# Side-chain swaps in a minibinder against a kinase inhibitor

The target was a kinase inhibitor from Pseudomonadota, or possibly one domain of it.

Target sequence: MKTFKPGFALCAVMMAAGTAQAGDFSIESAELAGGGFEHAQVSDSFGCHGENVSPSIRWSGVPEGTQSYLLTMFDADAPTGSGFWHWVVADIPASARGIASGSGNDVARLPAGAVPMKNDTGHAGYLGPCPPQGETHRYVITLTALKMAKLPVERDATPAVVGFTAHYQAIAQAAMTVRLSR

Starting binder sequence: SGEFAEEERRFRAAVAGQRSAAAIQAEALKAVNAMDKKAKKRGKSGNFSKEKFLADFFRSMGYSPSDDNLSPESVDKIVSQLMLFVAALLA

All structures and binding outcomes here were predicted by computer, and none was measured.

## Helix 4 and its neighbor along the target's loop and helix

Introducing Gln81→Arg into the binder lowered its predicted affinity for the target. Gln81, on binder helix 4, had hydrogen-bonded to the backbone of the target's loop residues Pro152 and Glu154 while resting against target Val161. The mutant could not be placed reliably on the target. A glutamine amide can both donate and accept hydrogen bonds, and the longer, charged arginine probably could not reproduce that fit. The starting design remained the template, meaning the best design so far and the one on which the next mutant was built.

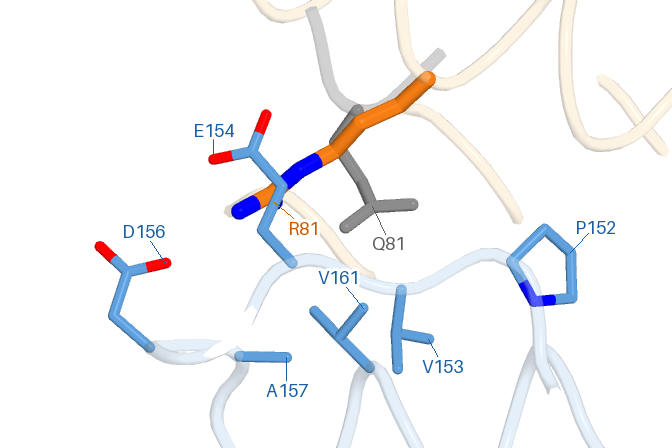
Gln81→Arg, with the old side chain in gray, the new one in orange and target residues, including Pro152, Glu154 and Val161, in blue. Dashes in these pictures mark polar contacts in a single prediction; the discussion ignores those that don't recur across predictions.

When Phe85→Leu was put into the binder, predicted affinity held about level. On helix 4, Phe85 had reached target Pro152 in the loop and Phe164, Thr165 and Tyr168 in the adjoining helix. Leucine touched only Phe164, and target Glu154 lost both its salt bridge to binder Lys77 and its hydrogen bond to binder Ser80. The contacts did not explain why these losses cost so little, but the ring appeared dispensable. The swap was not kept.

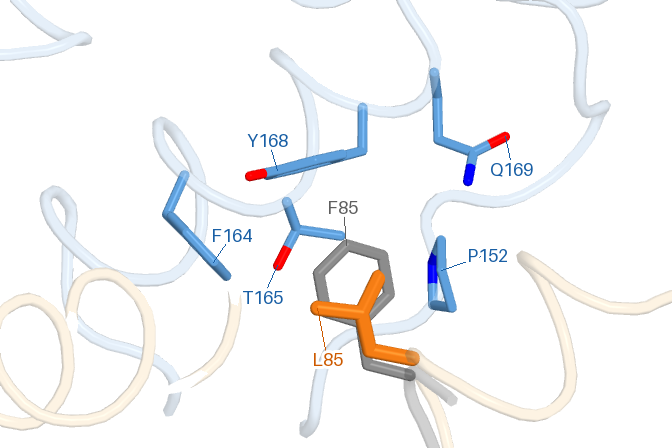
Phe85→Leu beside target Pro152, Phe164, Thr165 and Tyr168.

Once the binder acquired Met61→Trp, the complex was expected to be less stable. Met61, on helix 3, had lain against target Val161, whereas the mutant had no dependable binding geometry. Methionine is slim and flexible, and a rigid indole may have been too bulky for the same space. The template kept methionine.

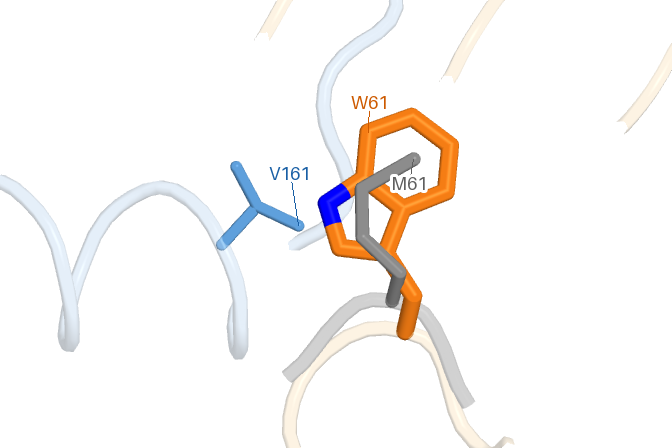
Met61→Trp near target Val161, with the mutant laid onto the template's pose.

Carrying Leu84→Ala, the modelled complex appeared less stable than the template's. Leu84, on helix 4, had covered target Pro152 and Val153, and with alanine the binder's position became uncertain. A lone methyl group probably fell short of this nonpolar stretch of loop, giving up the benefit of burying it away from water. Leucine stayed.

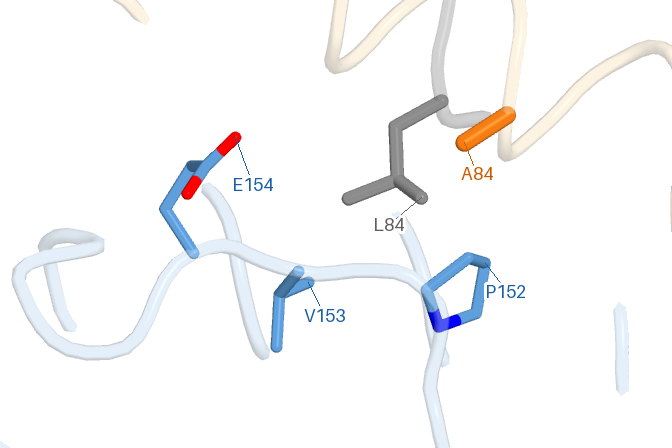
Leu84→Ala facing target Pro152, Val153 and Glu154.

In this binder, Gln81→Ser reduced predicted binding. No trustworthy arrangement of the complex emerged. Serine can form hydrogen bonds, but it was probably too short to reach the backbone of target Pro152 and Glu154 or to lean on Val161. With both a longer and a shorter polar residue faring worse, the site seemed to depend on the reach and geometry of glutamine, which was retained.

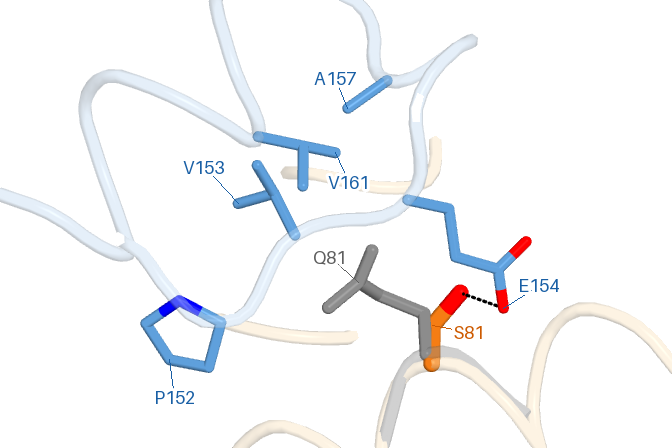
Gln81→Ser with target Pro152, Val153, Glu154 and Val161.

The calculations indicated that Ala88→Phe disfavored complex formation. Ala88, farther along helix 4, had nestled against target Met148 and Pro152, and the mutant settled into no clear binding mode. Where a methyl group already meets the target, there may be no room for a benzyl group, however well it matches the nonpolar surroundings. The swap was dropped.

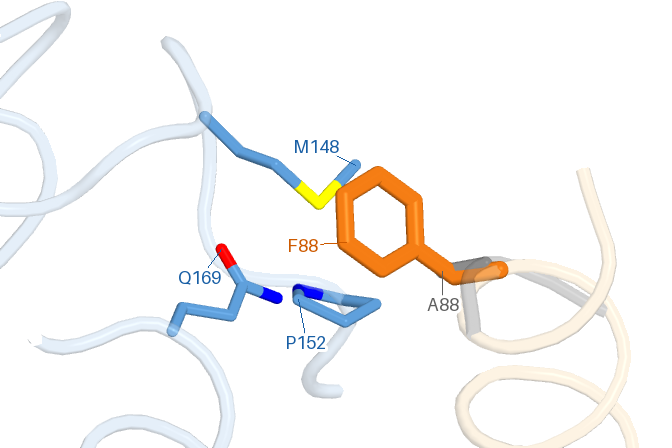
Ala88→Phe near target Met148, Pro152 and Gln169, with the mutant laid onto the template's pose.

## Around target Phe164

Introducing Ser60→Ala raised the binder's predicted affinity. Ser60, on helix 3, had touched target Val161 and Phe164, while alanine in this mutant touched only Phe164, so added contact did not account for the gain. Alanine favors a helix more than serine does, and it carries no hydroxyl that must shed water beside a hydrophobic surface. Either property could have helped. This mutant became the template.

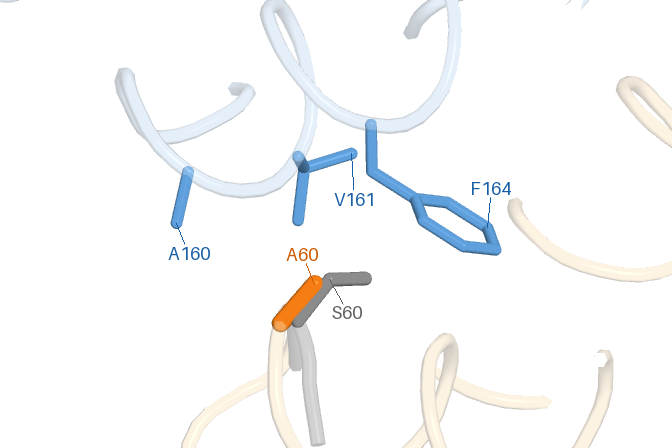
Ser60→Ala opposite target Ala160, Val161 and Phe164.

When Phe85→Ile went into that template, computed affinity rose. Isoleucine kept the contacts with target Phe164 and Thr165 and gave up those with Pro152 and Tyr168. Leucine, its isomer, had lost Thr165 and merely matched phenylalanine, although on the earlier template. Branching closer to the backbone may therefore have fitted this face of the target helix better. Ile85 was carried forward with Ala60.

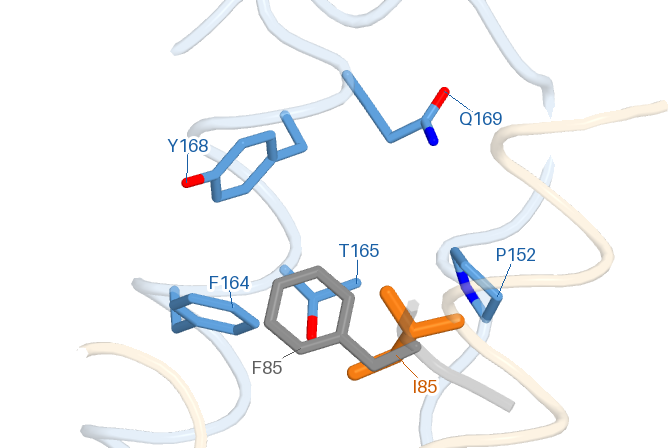
Phe85→Ile beside target Pro152, Phe164, Thr165 and Tyr168.

## The acidic stretch of the target loop

With the binder acquiring Ser80→Arg, the complex was predicted to be more stable. Ser80, on helix 4, had hydrogen-bonded to target Glu154. Arginine instead formed a salt bridge with that glutamate and lay against it, while binder Lys77 lost its own bridge to Glu154. The exchange plausibly paid off because arginine supplied both an opposite charge and a long side chain to pack with. Arg80 joined the template.

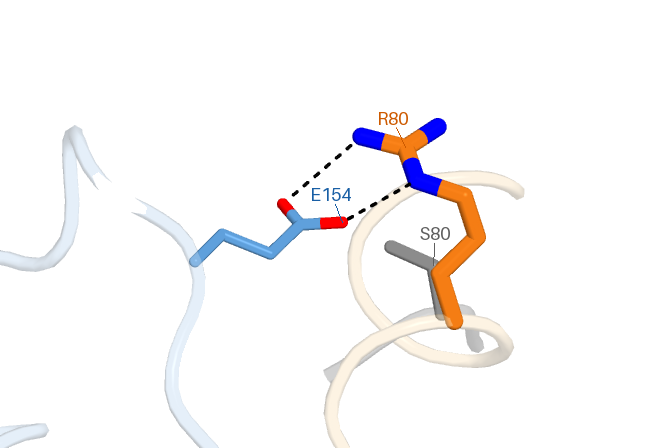
Ser80→Arg next to target Glu154.

## Helix 3 and a binder loop on the Tyr168 side of the target

Carrying Phe53→Ile, the modelled complex appeared far less stable than the template's. Phe53, on helix 3, had engaged the rings of both target Phe164 and Tyr168, but isoleucine reached only Tyr168. The same substitution had helped at position 85, which suggested that the two sites had different needs, with this one calling for a broad, flat side chain to span the target's rings. Phe53 was retained.

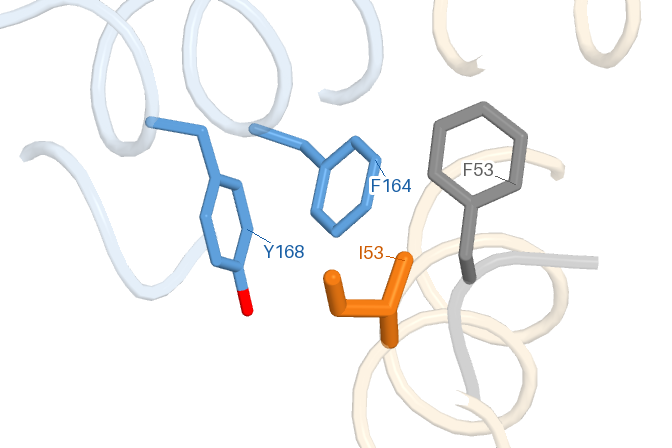
Phe53→Ile with target Phe164 and Tyr168.

In this binder, Gly46→Leu boosted predicted binding. Position 46 lay in a binder loop, and neither glycine nor leucine made lasting contact with the target. Nearby binder Phe48, however, now settled against target Tyr168. Glycine allows the backbone unusual freedom, so replacing it may have steadied the loop in a shape that presented Phe48 to the target. Leu46 was added to the template.

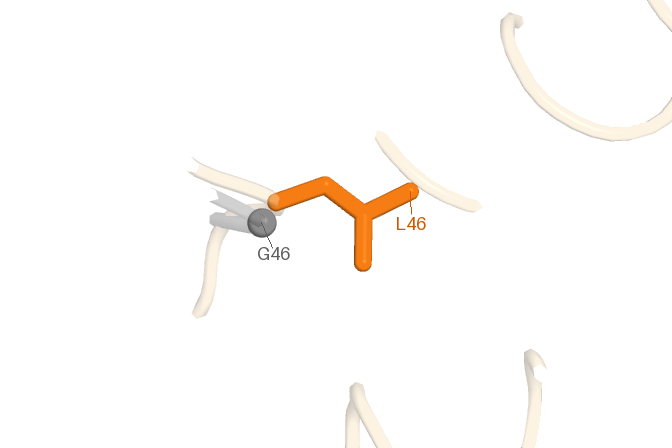
Gly46→Leu, with no target residue close enough to be drawn.

The calculations indicated that Phe53→Leu worked against complex formation. Like isoleucine, leucine stayed in touch with target Tyr168 and lost Phe164. The penalty was plain rather than large, though the templates differed. Both results implied that hydrophobicity alone was not enough here, and the aromatic ring stayed in place.

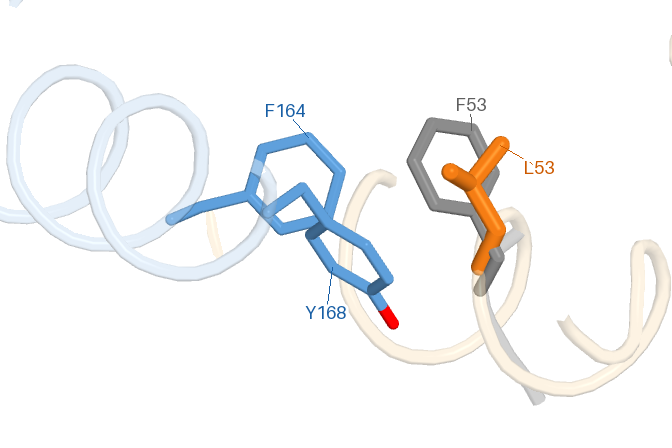
Phe53→Leu with target Phe164 and Tyr168.

## Helix 3 across target Ala160, Val161 and Phe164

Introducing Met61→Trp into the current template lowered predicted affinity. This time the complex was defined well enough to inspect, and tryptophan touched target Phe164 as well as Val161. Binder Gln81 also gained packing and a hydrogen bond with target Glu154. However, binder Ala60, which by now reached target Ala160 and Val161, lost both, and Arg80 no longer lay against Glu154. The indole seemed to win its contact at its neighbors' expense, and methionine was again kept.

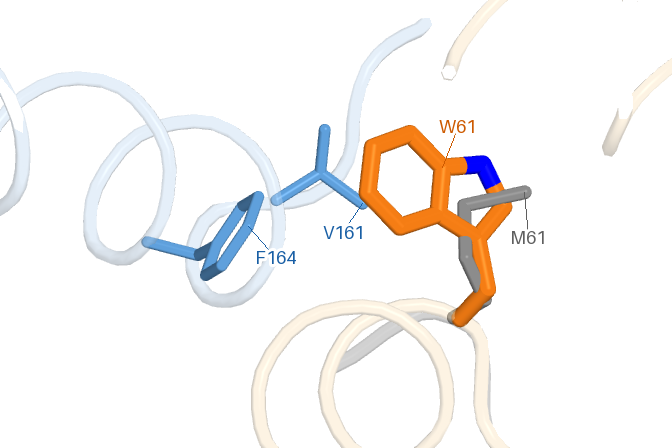
Met61→Trp beside target Val161 and Phe164.

When Ala60→Leu was put into the binder, predicted affinity fell sharply. Alanine had fitted against target Ala160, Val161 and Phe164. Leucine met only Phe164, and binder Ile85 lost its hold on that same ring. The helices probably approached too closely here to admit a larger side chain, so leucine may have wedged them apart. The template was unchanged.

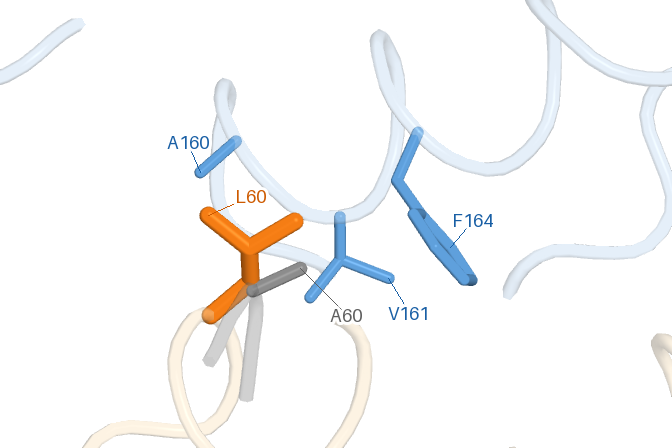
Ala60→Leu opposite target Ala160, Val161 and Phe164.

Once the binder acquired Phe57→Lys, the complex was expected to be much less stable. Lysine still touched target Phe164 from helix 3, as phenylalanine had. On helix 4, though, Gln81 lost its hydrogen bonds to the backbone of target Pro152 and Glu154 and its contact with Val161, gaining only some packing against Glu154. A charge within this hydrophobic cluster was probably costly to bury and may have shifted how both helices sat. Phe57 stayed.

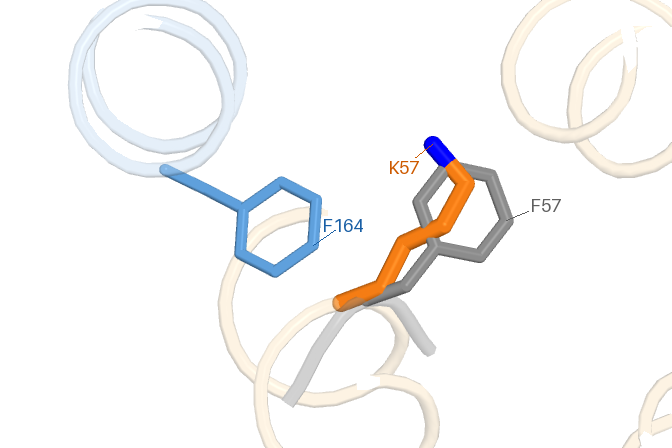
Phe57→Lys next to target Phe164.

Carrying Ala60→Gly, the modelled complex appeared far less stable than the template's. Glycine only grazed target Thr158, Ala160 and Val161, without alanine's contact to Phe164, and binder Ile85 parted from target Thr165. Removing the methyl group likely left a gap and loosened helix 3. With serine apparently too polar, leucine too large and glycine too small or flexible, alanine was kept.

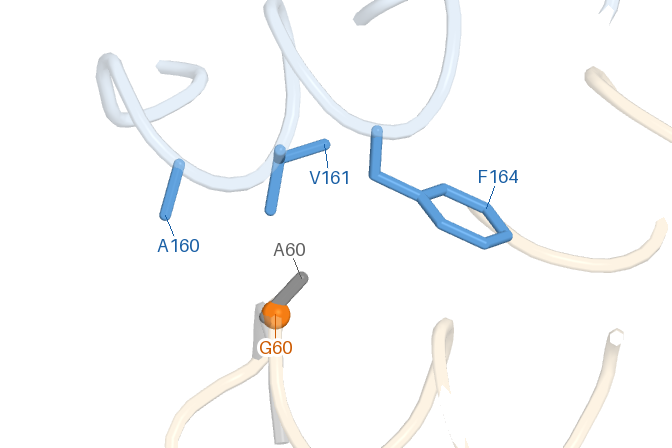
Ala60→Gly opposite target Ala160, Val161 and Phe164.

## The interface as a whole

The best design carried Gly46→Leu/Ser60→Ala/Ser80→Arg/Phe85→Ile. It was predicted to bind far better than the starting design, and its interface was modelled with confidence.

Final binder sequence: SGEFAEEERRFRAAVAGQRSAAAIQAEALKAVNAMDKKAKKRGKSLNFSKEKFLADFFRAMGYSPSDDNLSPESVDKIVRQLMLIVAALLA

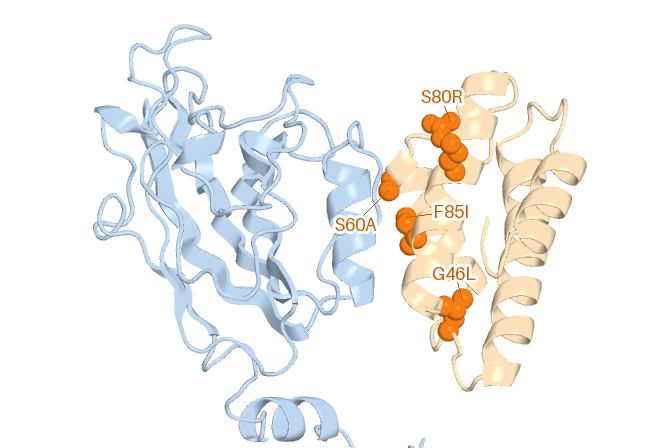
The whole final complex, with the target in pale blue, the binder in pale orange and the side chains that differ from the start as orange spheres.

Against the target helix bearing Val161, Phe164 and Tyr168, the predictions favored a nonpolar surface with closely matched shapes. On binder helix 3, that meant aromatic rings at 53 and 57, alanine at 60 and flexible methionine at 61. Helix 4 contributed a β-branched isoleucine at 85, along with Leu89, which touched target Tyr168 but was never varied. Leucine was preferred to glycine at loop position 46, perhaps because it helped binder Phe48 reach the same tyrosine.

Along the target loop, the predictions favored binder Gln81 for hydrogen bonds to the backbone, Leu84 over target Pro152 and Val153, and a small Ala88 beside target Met148. Positive charges suited the loop's acidic residues, with binder Arg80 paired to target Glu154 and the unvaried Lys77 to target Asp156. The changes to avoid, by these predictions, were extra bulk at binder positions 60, 61 or 88, trimming Ala60 or Leu84, losing the ring at 53, placing a charged lysine at 57, and exchanging Gln81 for a longer or shorter polar side chain.